Client: How does a nanobody grip a site made mostly of nonpolar side chains and exposed backbone, with glutamates at one edge? My target is a cyanophage Pam3 baseplate plug gp18 domain-containing protein.

Target sequence: MNVFNVVDYADQQFGTIINGRRVTIRLRYNGTNDRWSFDLSIDDLPVLTGRRIVTGVDLLKPFNFGLGAIFAVAVTPGAVPDRAALPAGTVLLFQASDEEVEAAAA

Starting nanobody: QVQLQESGGGLVQPGGSLRLSCAASGFTFSKYGMYWVRQAPEKGLEWVSTIGGFDGNTYYKDSVKGRFTVSRDNAKNTLYLQMNSLKPEDAAQYYCARINFRSGYLLDSEYRGQGTQVTVSS

Computed backbone of the complex, before any changes:
Amino acid sequence: MNVFNVVDYADQQFGTIINGRRVTIRLRYNGTNDRWSFDLSIDDLPVLTGRRIVTGVDLLKPFNFGLGAIFAVAVTPGAVPDRAALPAGTVLLFQASDEEVEAAAA
Amino acid sequence: QVQLQESGGGLVQPGGSLRLSCAASGFTFSKYGMYWVRQAPEKGLEWVSTIGGFDGNTYYKDSVKGRFTVSRDNAKNTLYLQMNSLKPEDAAQYYCARINFRSGYLLDSEYRGQGTQVTVSS
Repeated sequence: MNVFNVVDYADQQFGTIINGRRVTIRLRYNGTNDRWSFDLSIDDLPVLTGRRIVTGVDLLKPFNFGLGAIFAVAVTPGAVPDRAALPAGTVLLFQASDEEVEAAAA
Repeated sequence: QVQLQESGGGLVQPGGSLRLSCAASGFTFSKYGMYWVRQAPEKGLEWVSTIGGFDGNTYYKDSVKGRFTVSRDNAKNTLYLQMNSLKPEDAAQYYCARINFRSGYLLDSEYRGQGTQVTVSS
């Protein structure tokens, strides 16, 4: 599992290792829509661009990258992943391993 | 049934320490990531810390980083939060919660315990 540290910048990038591969995530905030999106690269190869961040869904579907899942989770009911919520941790952005996804399906 | 029970809260002075425990039952504890969250009257519900199920990786809200340590003992089905250098703003009801990433928010799909009160005097 990885919990992503979102800093208070409208455009940011960070990397981590998931299943032995280098994963790069770029977060971009769109002030017009009050929304964050992300781009995903695996081993420096772009595989997703402009994926909107919303709660309650696997943000990698329908694709199978072998990274498990990426979710946004509201800490309080009704919280949305707006400009302030991700840096404040009011909405968490995290990656769940394949094993964690399988356990939750039971 | 999934059950979580927090303990170890109490009254401490600023700069003091407490260790919270969360006893888990009714699920395969080692397979799930766990949260610590807290609720104070003026701040609402606030994420504090997360520990991964399989990898044991730890994550902290910036305001507690370096002062709090989350850990788990999978053999005892127990989650811990070591709180050092406590400040008045740390006073809250502390809950442990099991991660359920499919629901979209913690409270809708997570069992949490009744919580344990941490009070930091003066």

Consultant: It has to bury nonpolar surface without leaving polar groups unpaired. The structures and binding changes here are all computed, not measured. Numbering runs sequentially along each chain, without an antibody scheme.

Client: What happens to affinity when F101K is introduced into the binder?

Consultant: Predicted affinity falls. In CDR3, Phe101 lies against target Phe71, Phe94, Ala96, Glu100, Val101 and Ala104. Lysine keeps only Ala104, suggesting that a flexible, charged chain is a poor replacement for a ring in this largely hydrophobic patch.

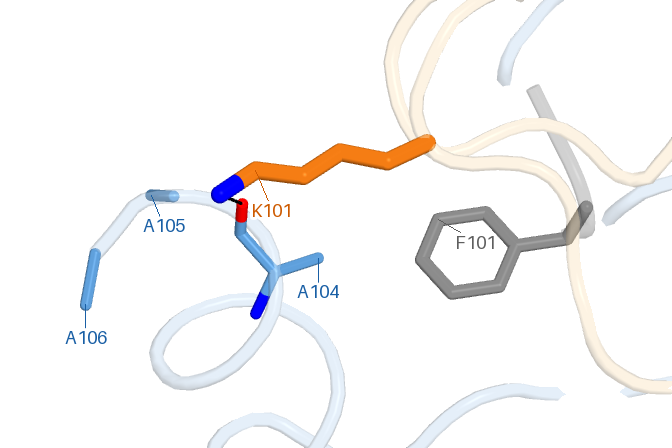
F101K near target Ala104, Ala105 and Ala106, with the old binder overlaid on the new pose, the old side chain gray, the new orange and target residues blue. Here and below, any dashes link polar atoms that lie close in one sampled model; the description keeps to bonds found in a majority of the models.

Client: How does D55F/N57H/L106F affect recognition of the target?

Consultant: Recognition is predicted to suffer. In CDR2, Phe55 loses aspartate's hydrogen bond to the target's Met1 backbone, while position 57 stays peripheral. In CDR3, Phe106 adds target Leu92, but binder Tyr35 loses it. The missing bond may matter, though no substitution is isolated.

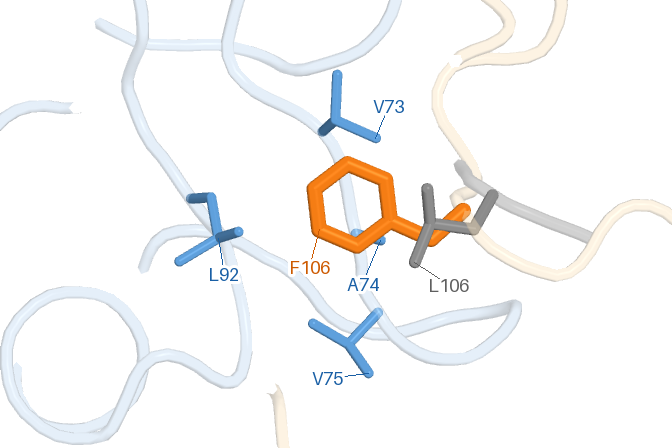
L106F beside target Val73, Ala74, Val75 and Leu92.

Client: After G33Y/D55E/Y59L, how well does the nanobody bind?

Consultant: Far less well, the predictions say. Gly33 in CDR1 grazes target Met1 and Glu100, while binder Asp55 and Tyr59 hydrogen-bond to the Met1 backbone. The variant has no reliable pose, so crowding and lost bonds are only possibilities.

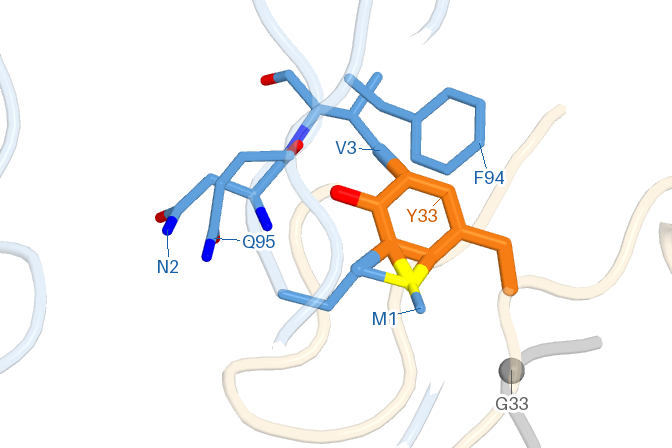
G33Y with target Met1, Val3 and Phe94.

Client: Which direction does binding move with F54A/G104P/L107F?

Consultant: Predicted binding stays about flat, so the starting design remains the current lead. In CDR2, Ala54 gives up the ring's packing against target Glu99 and Glu100. In CDR3, Pro104 loses the backbone bond to target Ala74, and Phe107 only skims the surface. Those losses seem either cheap or offset.

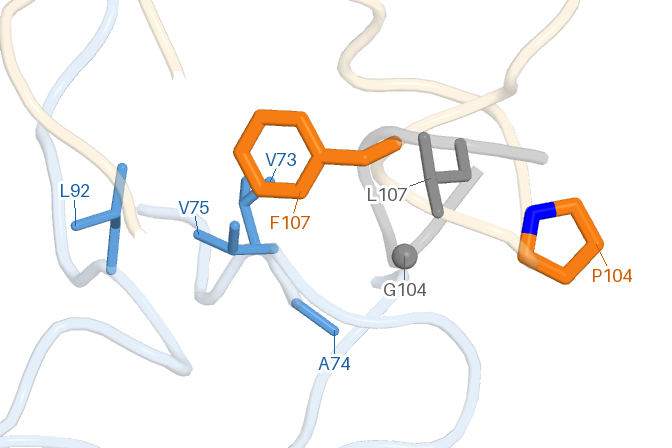
G104P/L107F near target Val73, Ala74 and Val75, with the old binder overlaid on the new pose.

Client: Would G33V/G52S/F101Y disrupt binding?

Consultant: Yes, modelled binding is severely disrupted. Both binder glycines, which sit near target Met1 and Glu100, acquire side chains, and the ring at 101 gains a hydroxyl. No dependable pose emerges to separate these effects.

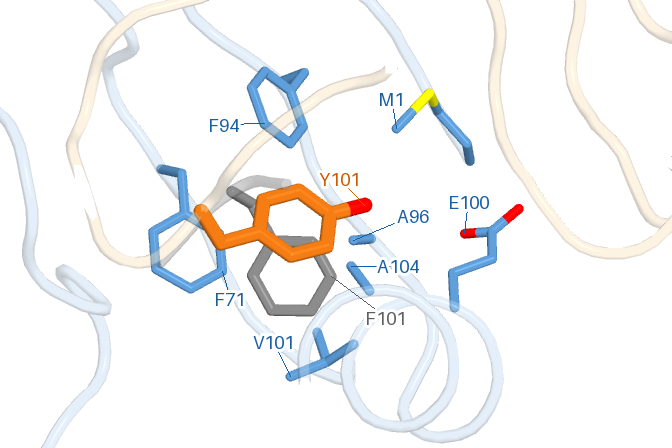
F101Y with target Phe71, Phe94 and Val101.

Client: What happens to affinity with Y35M/G52M/Y105F?

Consultant: Computed affinity falls sharply. In the current lead, Tyr35 of CDR1 meets target Leu92, and Tyr105 of CDR3 meets target Ala74 and Pro77. The variant cannot be placed with confidence. Binder Gly52 is again replaced, making it a suspect.

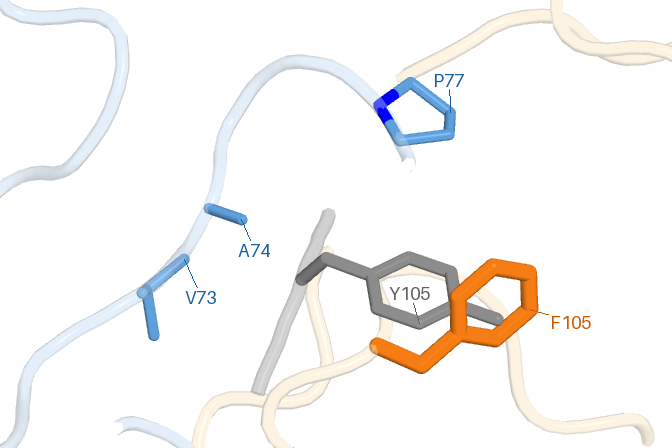
Y105F with target Val73, Ala74 and Pro77.

Client: Could you help me understand the effect of Y35W on recognition?

Consultant: Predicted recognition improves, and this becomes the current lead. Where tyrosine reaches only target Leu92, tryptophan also reaches Met1, Val3 and Phe94. The larger ring probably covers this nonpolar surface more fully, even though binder Ile99 loses contact with Met1.

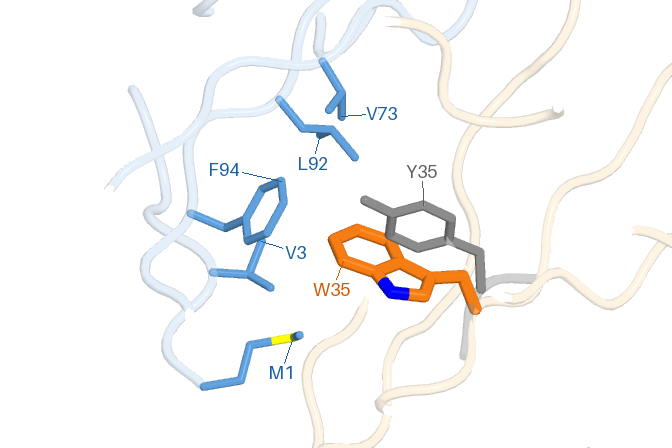
Y35W among target Met1, Val3, Leu92 and Phe94.

Client: How well does it bind after G52Y?

Consultant: It is expected to bind far less well. In CDR2, Tyr52 presses against target Glu100 and Ala103, while binder Lys31 and Tyr32 lose their hold on Ala103. New hydrogen bonds appear elsewhere, but bulk in place of glycine seems to force a poorer seating.

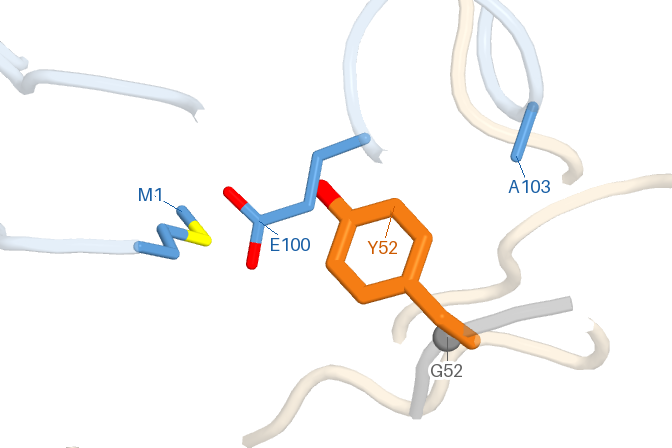
G52Y near target Met1, Glu100 and Ala103, with the old binder overlaid on the new pose.

Client: Which way does binding move with G33F/W35Y/F54G?

Consultant: Steeply downward in the predictions. This removes the binder's broad Trp35 ring and the Phe54 ring beside target Glu99, while adding bulk at 33. Without a trustworthy pose, the contacts cannot say which matters most.

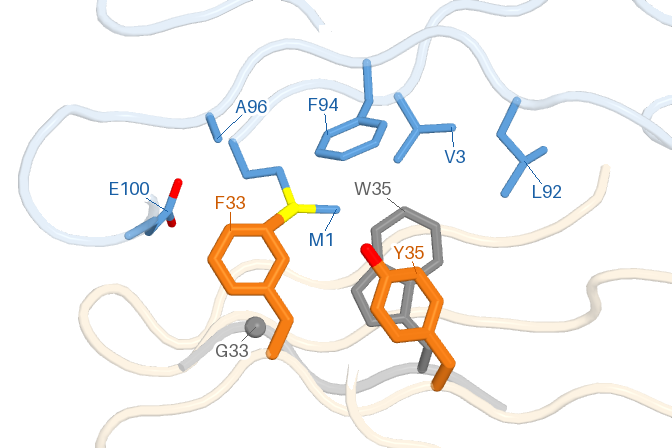
G33F/W35Y with target Met1, Val3, Leu92 and Glu100.

Client: Would W35Y/I99D/R102G disrupt binding?

Consultant: Yes, the predicted loss is large. Tyr35 retains only target Leu92. In CDR3, Asp99 gives up isoleucine's packing against target Val73 and Phe94, and Gly102 hardly reaches the target. A carboxylate beside nonpolar strands probably compounds the cost of the smaller ring.

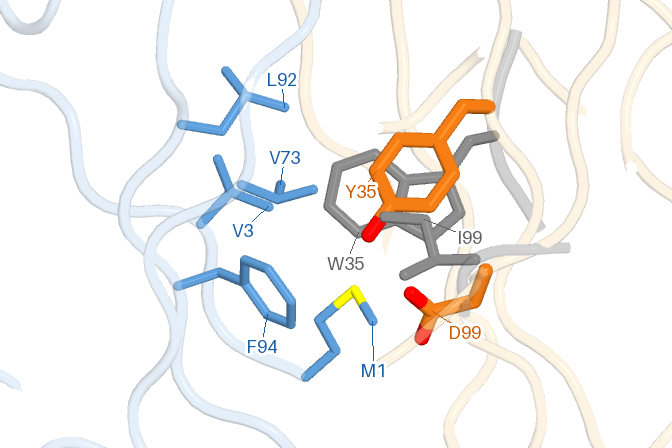
W35Y/I99D near target Val73, Leu92 and Phe94.

Client: What does Y105D do to affinity?

Consultant: Modelled affinity falls. Tyr105 rests against target Thr76 and Pro77, whereas aspartate hydrogen-bonds to the backbone of target Gly78. That bond apparently does not repay the lost ring packing.

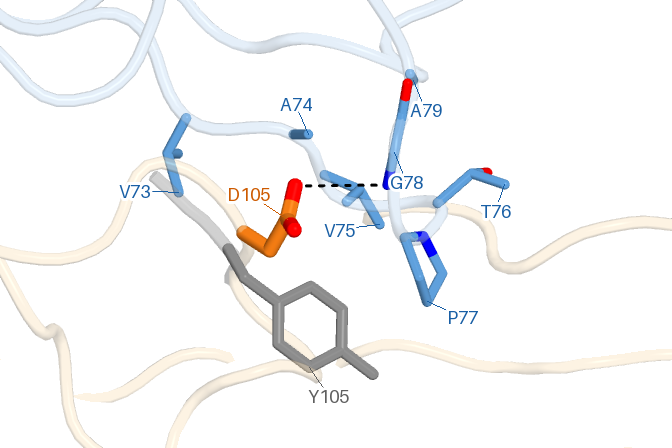
Y105D beside target Thr76, Pro77 and Gly78.

Client: How does recognition respond to D55F/Y59G/F101N?

Consultant: It is predicted to suffer greatly. Positions 55 and 59 release the target's N-terminus, although binder Asn57 picks up hydrogen bonds there. Asn101 keeps target Phe71 and Ala104 but loses Phe94 and Ala96. Weakening both regions together plausibly explains the drop.

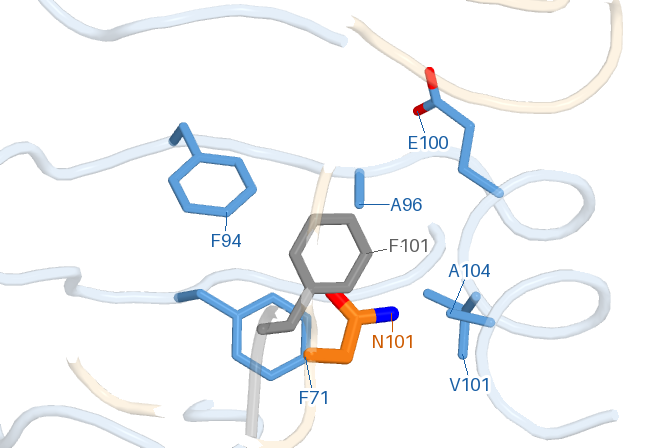
F101N among target Phe71, Phe94, Ala96 and Ala104.

Client: After R102G alone, how well does it bind?

Consultant: About as well as before, by prediction, so the current lead stays. Arg102 sits near target Lys61, a like charge. Glycine removes that pairing and only brushes target Gly56 and Phe71. This suggests that W35Y/I99D/R102G suffers mainly from its other substitutions.

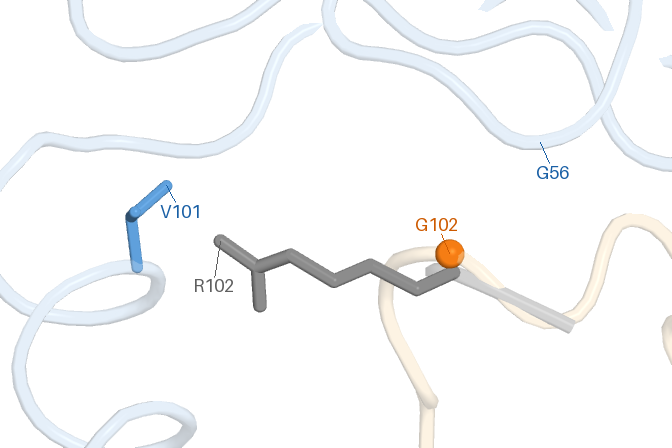
R102G with target Gly56 and Val101.

Client: Where does binding go with Y32W/W35Y/N57V?

Consultant: Computed binding goes a long way down. In CDR1, Trp32 still contacts target Ala103 and Ala104 but loses tyrosine's hydrogen bond to the Ala103 backbone. Neither Tyr35 nor Val57 holds a stable contact. Losing Trp35's broad packing probably contributes.

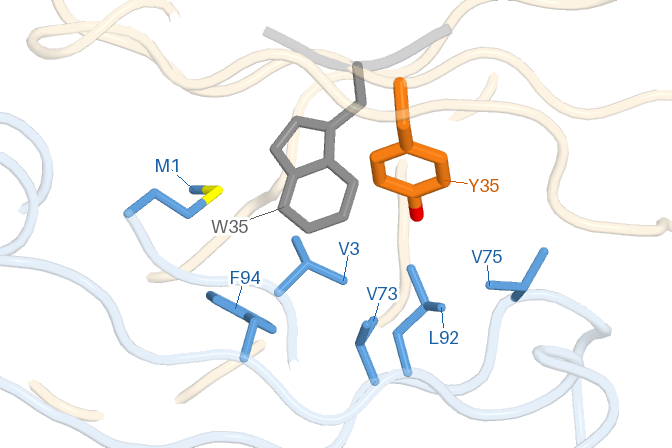
W35Y with target Met1, Val3, Leu92 and Phe94.

Client: Would K31D/G104P/D108S disrupt binding?

Consultant: No, it enhances predicted binding, and all three join Trp35 in the current lead. Asp31 touches target Ala103 as lysine does, and position 108 still makes no lasting contact. Pro104 adds packing against target Thr55 and here keeps the backbone bond to Ala74. Proline may stiffen CDR3, but it also appears in the neutral F54A/G104P/L107F, so the credit is uncertain.

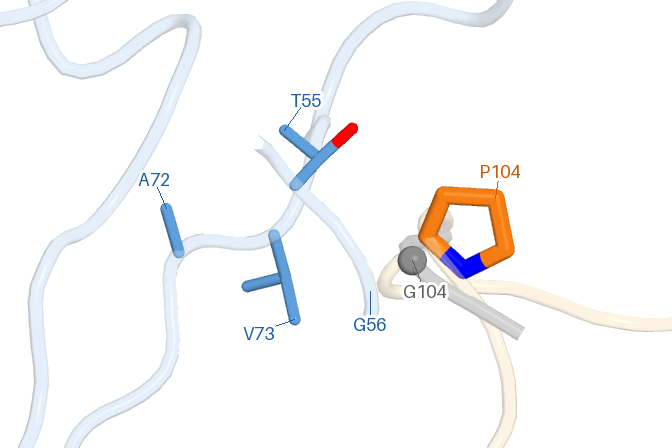
G104P near target Thr55, Gly56 and Val73.

Client: What happens to affinity when G33I/G53N/Y59L is introduced?

Consultant: Expected affinity drops steeply. Ile33 gains packing against target Met1 and Glu100, but Asn53 in CDR2 loses glycine's backbone bond to Glu100. Leu59 keeps its packing without the hydrogen bonds to target Met1 and Asn2. Extra nonpolar contact seems a poor trade for those bonds.

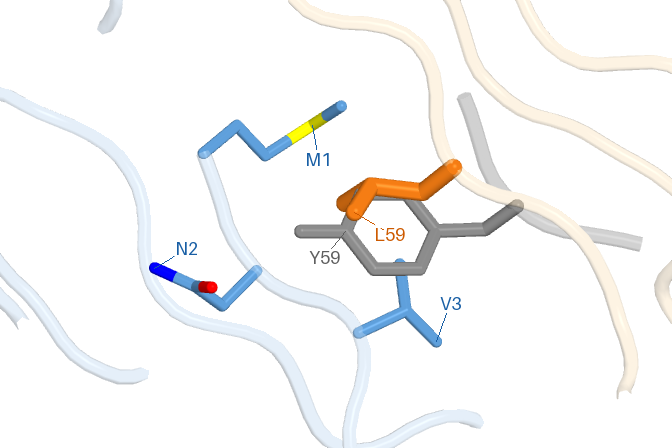
Y59L beside target Met1, Asn2 and Val3.

Client: What is the effect of T50V/Y59T/I99W on recognition?

Consultant: Modelled recognition improves, and the current lead takes all three. Ile99 touches target Met1 and Phe94, and tryptophan extends this to Phe71, Ala96, Val101 and Ala104. In CDR2, Val50 shifts its contact from target Val3 to Met1, while Thr59 trades tyrosine's hydrogen bonds for one to the Val3 backbone. Filling the hydrophobic patch is a plausible reason, though Trp99 is not tested alone.

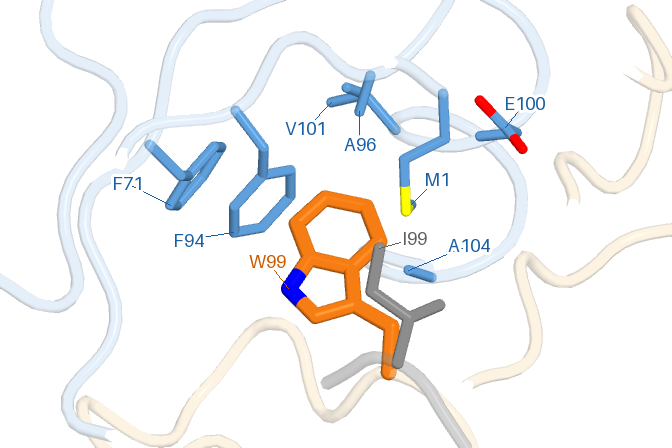
I99W among target Met1, Phe71, Phe94 and Val101.

Client: After G52R, how well does the binder bind?

Consultant: Far less well, according to the predictions. Arg52 lies against target Met1, but binder Gly53 loses its hydrogen bond to target Glu100, and binder Asp55 loses its bond to Met1. As with tyrosine here, a large side chain seems to dislodge its neighbours.

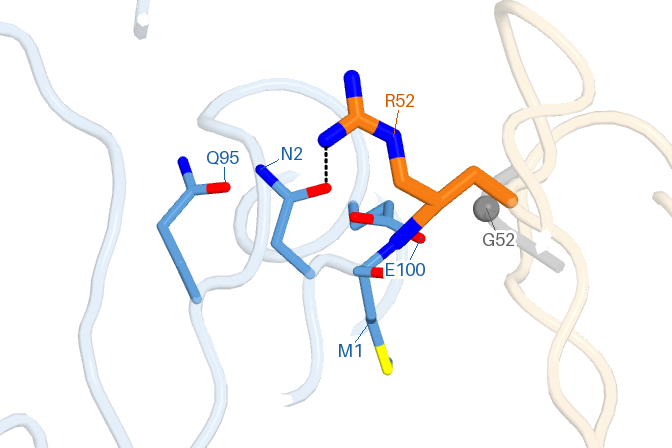
G52R near target Met1, Asn2 and Glu100.

Client: Which design is best overall?

Consultant: The one carrying K31D/Y35W/T50V/Y59T/I99W/G104P/D108S. It is predicted to bind far better than the start, with a confidently modelled interface.

Final sequence: QVQLQESGGGLVQPGGSLRLSCAASGFTFSDYGMWWVRQAPEKGLEWVSVIGGFDGNTTYKDSVKGRFTVSRDNAKNTLYLQMNSLKPEDAAQYYCARWNFRSPYLLSSEYRGQGTQVTVSS

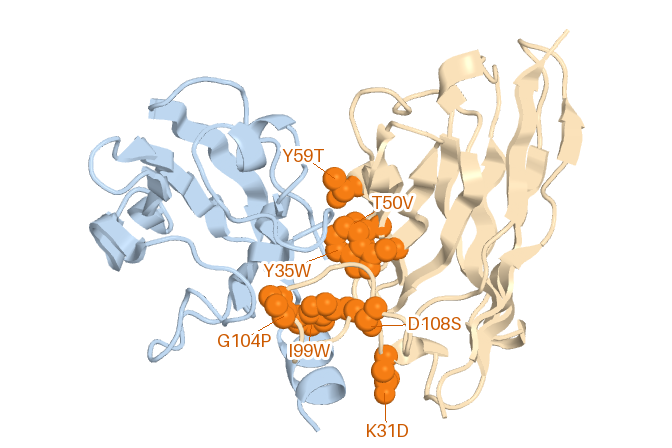
The final complex, with the target pale blue, the binder pale orange and side chains that differ from the start as orange spheres.

Client: So what does this target want from a binder?

Consultant: The predictions favor large aromatic side chains over its nonpolar centre. Binder Trp35 covers target Met1, Val3, Leu92 and Phe94, while binder Trp99 and Phe101 share the patch around target Phe71, Val101 and Ala104. Single substitutions support Trp35 and Phe101, and also Tyr105 against target Pro77. The evidence for Trp99 comes only from a combination.

Around that centre, they favor hydrogen bonds to the target's backbone: binder Tyr32 to Ala103, Asp55 to Met1, Thr59 to Val3, and the main chain of Pro104 and Leu106 to Ala74.

They also favor keeping binder Gly52 and probably Gly33, whose replacements all fare badly but always come with other substitutions. Avoid bulk at those positions, a smaller ring at 35, and charged replacements at 101, 105 and probably 99.